A tryptophan sits near one end of a helical surface on the phage gp6-like head-tail connector protein from Eubacteriales, in a site that mixes isoleucines with charged and polar side chains. An 82-residue minibinder is modelled against this site through its first and fourth helices. Every structure and binding effect described here is computed rather than measured.

The target sequence is: MADEKEKTLLDDVKNYLDITWDDPAGDQKIMGMIRRGMAALKGKIGECDFYEETQERALLFDYVMYARAGEIPQFWENYKPDIISLQIARRVDAYAGNQE

The starting binder is: SKKELSKFLEKVQKMILKADTKKQAKEVIKEVRKFAKKNGLSEKKVDDLEKLLANTPDNPEEIVQVLFAILNVALKLVAAAQ

A model of the two together, with the target as the first chain:
């Protein structure tokens, strides 16, 4: 189940990056970037869903694009407004969950 | 009140969106400390932010990571004030 979702996610990221050829070693590198991106985004935003059409999924795809270019620090700078918006949305919801 | 908490977060968010420098990050930390004091909350997390920033090079790519941390502390302080 988890492996199946990750394989689908890998295929989707490859399509986003226009990678249409077979390259098992390249696939392993991209999967590593995906896993690191998921962990980094969860660490900043909190709860994430990368398997539905969410904002954090879109950010993950761009994270991988920047990671492949060796520009991860630039990703965080360029997407600062998006990350901040999600931090507020996710952490405020988590803290507000017991207010009723 | 909820209005005061929302205004604080809006101010912090606006400041963070504009910030690129160590000086600007210090201004945001100062605002968060002011909120903690006003609400009788511990300033320990704010002290930790000051230490983090002191050890951060003054360039936008490094400063942005501190800004994310500042917002997380601000959100935790708001939760504690509710």
């Amino acid at each position: 189940m988890a492996d199946e979702k990750e394989k689908t996610l890998l295929d989707d990221v490859k399509n986003y990056l226009d990678i249409t050829w077979d390259d098992p070693a390249g696939d392993q590198k991209i999967m590593g970037m995906i896993r690191r991106g998921m962990a980094a985004l969860k660490g900043k935003i909190g709860e994430c869903d990368f398997y539905e059409e969410t904002q954090e999924r879109a950010l993950l795809f761009d994270y991988v694009m920047y990671a492949r270019a060796g520009e991860i620090p630039q990703f965080w700078e360029n997407y600062k407004p998006d990350i901040i918006s999600l931090q507020i949305a996710r952490r405020v919801d988590a803290y507000a969950g017991n207010q009723e | 009140s909820k209005k005061e908490l929302s205004k604080f977060l809006e101010k912090v968010q606006k400041m963070i969106l504009k910030a690129d420098t160590k000086k600007q990050a210090k201004e945001v930390i100062k605002e968060v400390r002011k909120f903690a004091k006003k609400n009788g909350l511990s300033e320990k997390k704010v002290d930790d932010l000051e230490k983090l920033l002191a050890n951060t090079p003054d360039n936008p790519e490094e400063i942005v990571q501190v800004l994310f941390a500042i917002l997380n502390v601000a959100l935790k302080l708001v939760a504690a004030a509710q």

Each round makes an edit to the binder and compares the result with the working design, the best variant so far.

The first round, S6L, replaces the binder's Ser6, a helix 1 residue with no lasting contact with the target. The binder ends up binding better in the prediction, and the edit is carried forward. Leu6 has no consistent partner at this stage either, so the contacts do not explain the gain. Leucine's greater preference for helices may contribute.

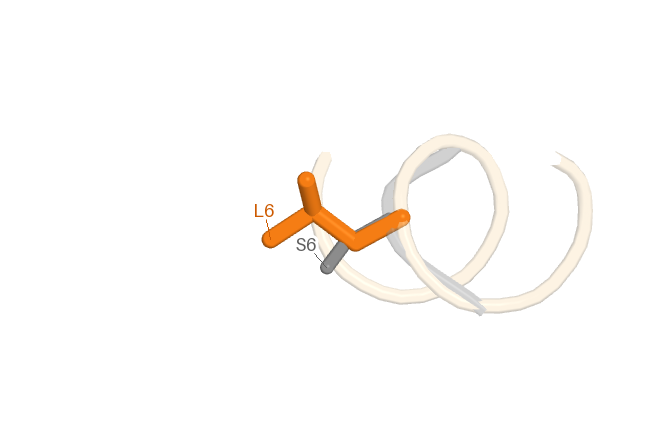
S6L is shown with the old side chain in gray and the new in orange; target residues, blue in the close-ups, are too distant to appear here. These views use one predicted model apiece and draw its polar contacts as dashes; the text goes by what most predictions agree on, which may be fewer bonds.

Further along helix 1, Q13E puts a negative charge on the binder's Gln13, which rests against the target's Ile88. Under this edit, predicted binding is essentially unaffected, and the working design keeps glutamine. Glu13 meets the same isoleucine, suggesting that the shape these side chains share matters more here than their charge.

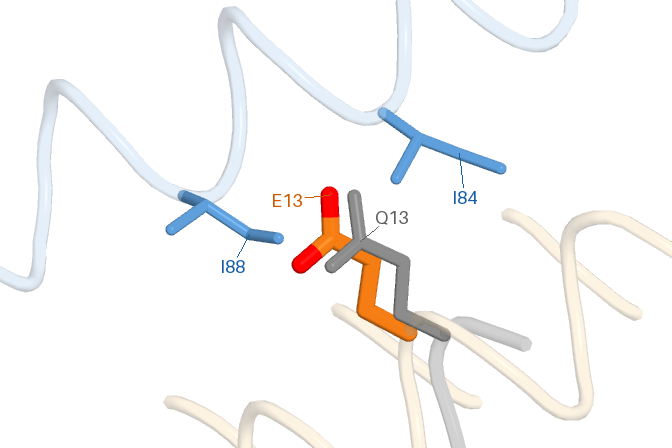
Q13E is shown beside the target's Ile84 and Ile88.

F68Y adds a hydroxyl to the binder's Phe68, on helix 4. This residue lies among the target's Lys44, Trp76, Lys80, Ile83 and Ile84, and its backbone hydrogen-bonds to Gln87. After the edit, the binder is expected to roughly match the working design in affinity, so phenylalanine stays. Tyr68 keeps those contacts, leans on the target's Gln87 and hydrogen-bonds to the backbone of Trp76. The new bond may only repay the cost of taking the hydroxyl out of water.

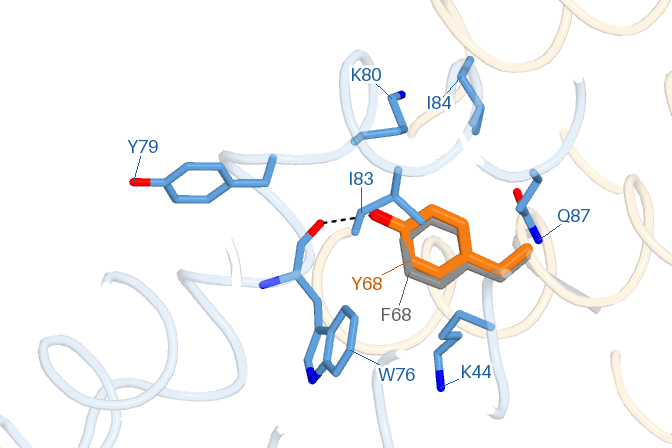
F68Y is shown among the target's Lys44, Trp76, Tyr79, Lys80, Ile83, Ile84 and Gln87.

Two turns along, the binder's Leu75 lies against the target's Gln87 and Arg91. As for L75H, the binder ends up with weaker predicted binding, and the edit is dropped. His75 touches the target's Arg91 and hydrogen-bonds to Tyr95, but leaves Gln87, which also loses its bond to the binder's Phe68 backbone. The added polar contacts apparently cannot replace leucine's nonpolar fit.

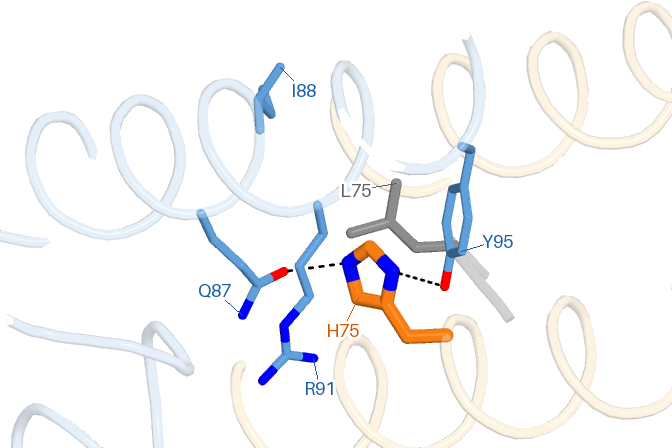
L75H is shown with the target's Gln87, Ile88, Arg91 and Tyr95.

Back on helix 1, I16Q changes the binder's Ile16, which touches the target's Ile84 and hydrogen-bonds through its backbone to Lys80. Under this edit, modelled binding is worse, and isoleucine is retained. Gln16 preserves both contacts, so the difference probably lies in their quality, an amide being a poorer neighbour than a hydrocarbon for the target's isoleucine.

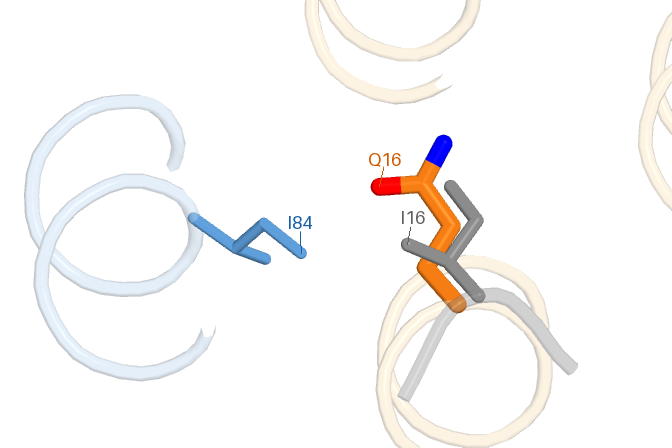
I16Q is shown next to the target's Ile84.

N72H alters the binder's Asn72, which reaches from helix 4 to hydrogen-bond with the target's Gln87 and the backbone of Lys44. After this edit, the binder shows a computed loss in affinity, and the working design is unchanged. His72 makes no persistent contact with the target. Its larger, rigid ring may be unable to place polar atoms where the amide does.

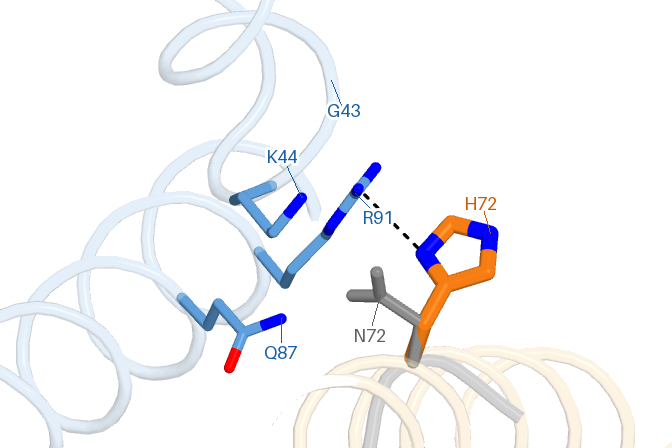
N72H is shown with the target's Gly43, Lys44, Gln87 and Arg91.

The next round, L75K, returns to the binder leucine that meets the target's Gln87 and Arg91. The binder ends up binding far worse in the prediction, and Leu75 stays. No reliable arrangement of the complex emerges, so new contacts cannot be read. Plausibly, lysine both spoils the nonpolar packing and brings a positive charge up against the target's Arg91.

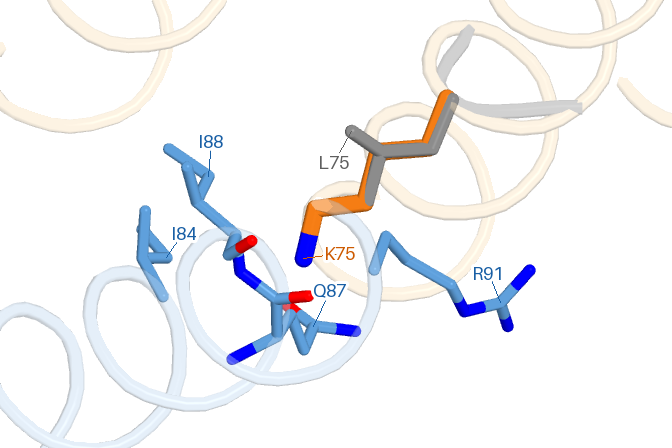
L75K is overlaid on the earlier design's pose, with the target's Ile84, Gln87, Ile88 and Arg91.

Near the end of helix 1, L17N replaces the binder's Leu17, which sits against the target's Pro81 and makes a backbone hydrogen bond to Lys80. Under this edit, predicted binding is better, and Asn17 joins the working design. Its partners are unchanged. Elsewhere, the binder's Gln13 gains a hydrogen bond to the target's Ser85, while the binder's Phe68 and Asn72 lose theirs to Gln87. Asparagine may suit the helix end and let the binder settle a little differently.

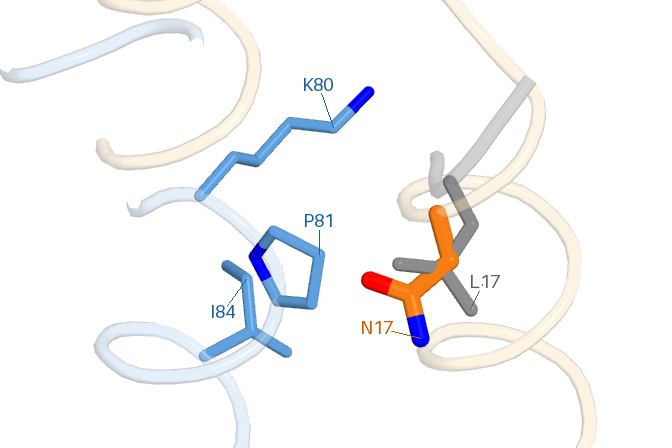
L17N is shown beside the target's Lys80, Pro81 and Ile84.

N17V then exchanges that asparagine, with its contacts to the target's Lys80 and Pro81, for valine. After the edit, the binder shows a large predicted loss in affinity, and Asn17 remains. Val17 keeps the same partners, so local contacts do not explain the drop. The binder's Leu6 now reaches the target's Val92, and the binder's Glu61 loses a backbone hydrogen bond to the target's Glu77. Valine branches close to the backbone and may disturb how this helix end is seated.

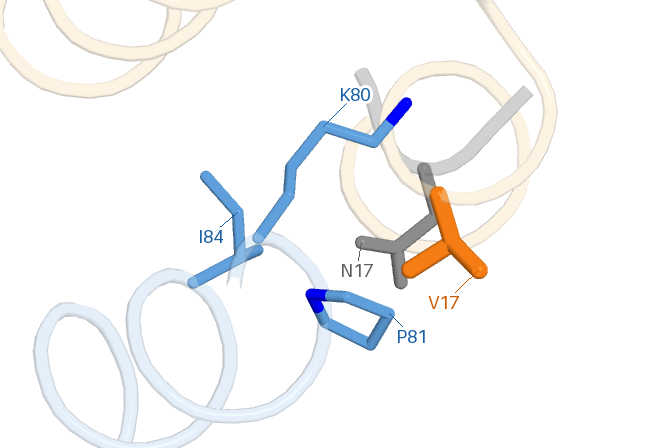
N17V is shown beside the target's Lys80, Pro81 and Ile84.

On helix 4, the binder's Gln65 hydrogen-bonds to the target's Lys44 and lies against Trp76. As for Q65R, the binder ends up with much weaker modelled binding, and the edit is set aside. The variant cannot be placed on the target with confidence. A likely reason is that glutamine can accept a hydrogen bond from lysine, whereas arginine confronts it with a like charge.

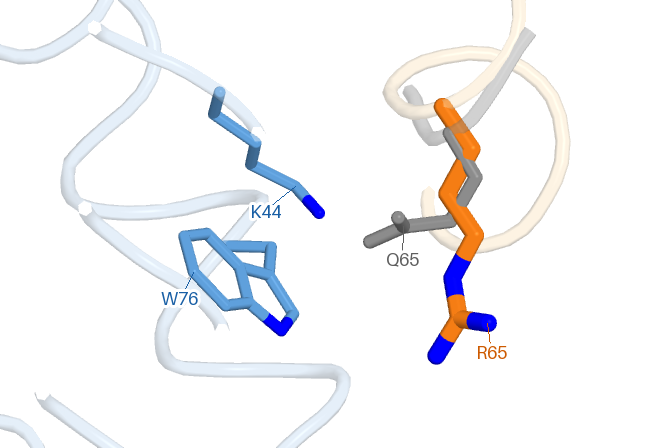
Q65R is shown with the target's Lys44 and Trp76.

F68E removes the binder's aromatic ring from among the target's Lys44, Trp76, Lys80, Ile83 and Ile84. Under this edit, computed binding is far worse, and Phe68 is kept. The model finds no dependable binding geometry. Despite the nearby lysines, this patch seems to need a broad nonpolar face, which phenylalanine and tyrosine supply and glutamate lacks.

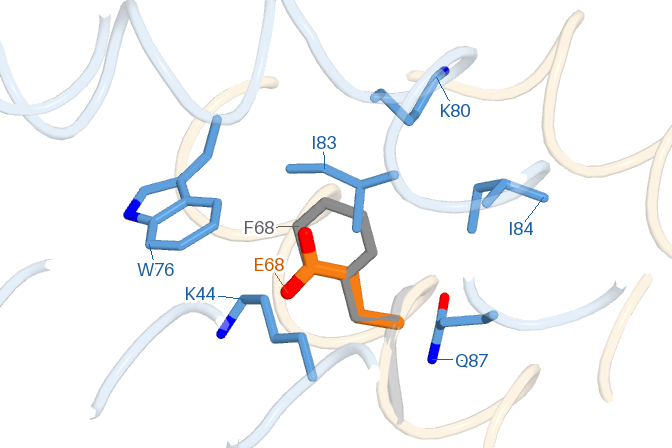
F68E is overlaid on the earlier design's pose, amid the target's Lys44, Trp76, Lys80, Ile83, Ile84 and Gln87.

L71W enlarges the binder's Leu71, a helix 4 residue nestled against the target's Ile84, Gln87 and Ile88. After this edit, affinity is expected to fall steeply, so the working design stays as it is. The position of the bound variant is uncertain. The bulky, rigid indole probably cannot fit between the helices.

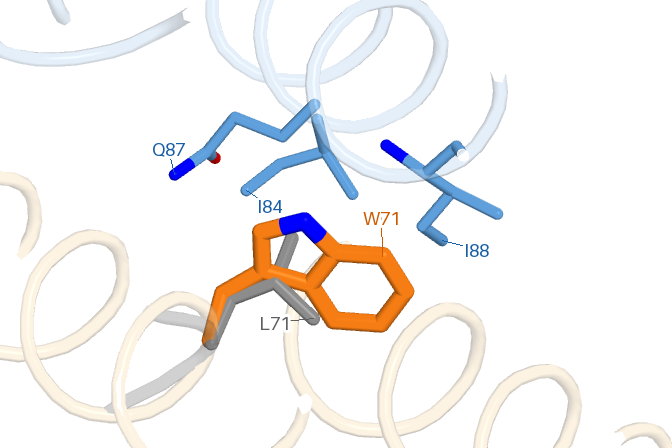
L71W is overlaid on the earlier design's pose, with the target's Ile84, Gln87 and Ile88.

N72L revisits the binder's Asn72, which by now only grazes the target's Gln87 and Arg91. The binder ends up binding worse by computation, and asparagine is retained. Leu72 brushes the target's Gly43, Lys44, Gln87 and Arg91 without engaging them firmly. Together with the histidine result, this suggests that a small amide suits these polar surroundings, even though its hydrogen bonds come and go.

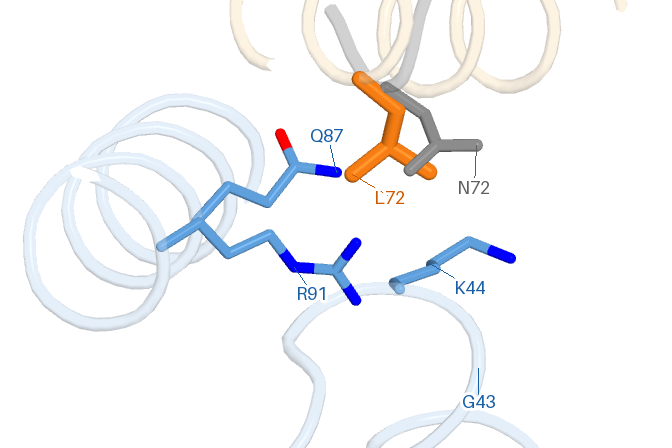
N72L is shown with the target's Gly43, Lys44, Gln87 and Arg91.

K76D reverses the charge of the binder's Lys76, which makes only glancing contact from helix 4 with the target's Arg91. Under this edit, predicted binding is better, and the working design takes it up. Asp76 forms a salt bridge with that arginine, and the binder's Phe68 backbone and Asn72 regain hydrogen bonds to the target's Gln87. Turning a repulsion into an attraction is the likely source of the gain.

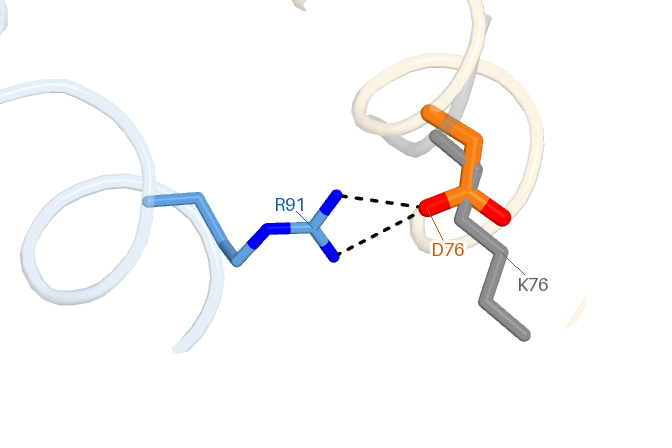
K76D is shown next to the target's Arg91.

L71M puts methionine in place of the binder leucine lying against the target's Ile84, Gln87 and Ile88. After this edit, the binder shows a modelled gain in affinity, and Met71 is carried forward. It touches the same residues, while the binder's Asn72 gains a hydrogen bond to the target's Lys44 backbone and the binder's Glu61 loses its backbone bond to Glu77. A flexible, unbranched chain may follow this surface more closely than leucine or tryptophan can.

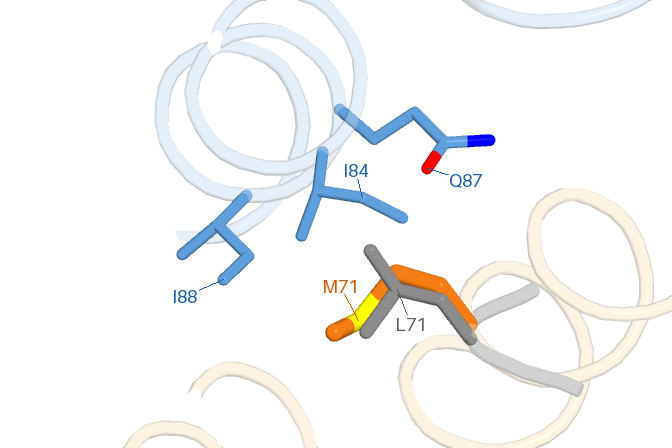
L71M is shown against the target's Ile84, Gln87 and Ile88.

I16K places a positive charge at the binder's Ile16, which now rests on the target's Lys80 and Ile84 and retains its backbone bond to that lysine. The binder ends up with far weaker predicted binding, and the edit is discarded. No trustworthy complex is obtained. As with glutamine, the loss of a nonpolar partner for the target's Ile84 probably hurts, and repulsion from the target's Lys80 could explain the heavier penalty.

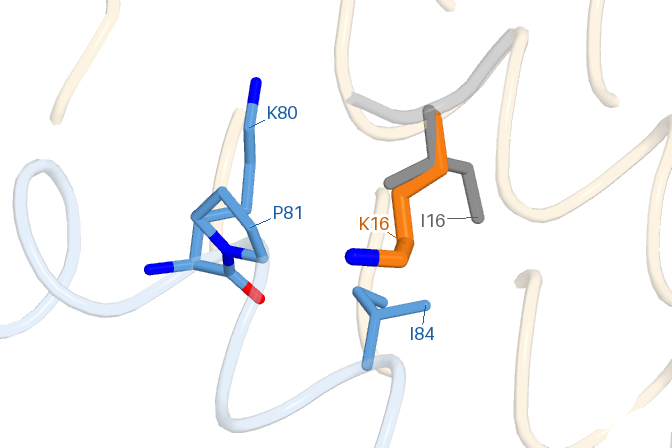
I16K is overlaid on the earlier design's pose, with the target's Lys80, Pro81 and Ile84.

The best design overall carries S6L+L17N+L71M+K76D. It is predicted to bind far better than the starting binder, through a confidently modelled interface.

Its sequence is: SKKELLKFLEKVQKMINKADTKKQAKEVIKEVRKFAKKNGLSEKKVDDLEKLLANTPDNPEEIVQVLFAIMNVALDLVAAAQ

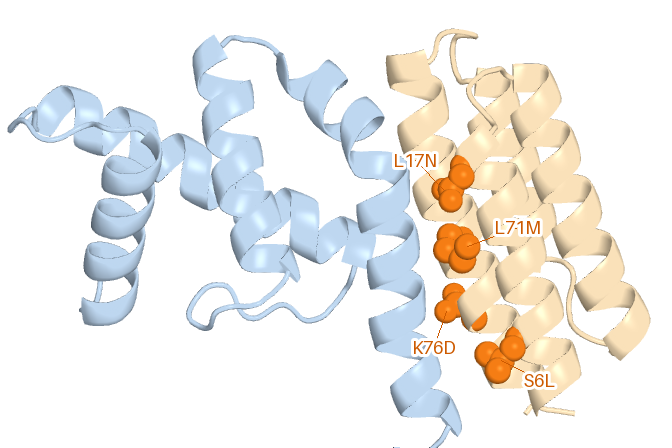
The whole final complex is shown with the target in pale blue, the binder in pale orange and the side chains that differ from the start as orange spheres.

Against this target, the predictions favor a binder with a nonpolar centre covering the surface from the target's Trp76 to Ile88. On the binder, that means an aromatic ring at position 68, isoleucine at 16, flexible methionine at 71 and leucine at 75. Leucine is also preferred at 6, where it meets the target's Val92 in the final complex.

Around that centre they favor matched polar side chains: binder Gln65 and Asn72 for the side chain and backbone, respectively, of the target's Lys44, binder Asp76 for the target's Arg91, and binder Asn17 beside the target's Pro81, where the end of helix 1 offers its backbone to Lys80. Binder position 13 tolerates glutamine or glutamate. The predictions disfavor charged side chains in the centre, polar replacements at 16 or 75, tryptophan at 71, valine at 17, histidine or leucine at 72, and positive charges facing the target's Lys44, Lys80 or Arg91.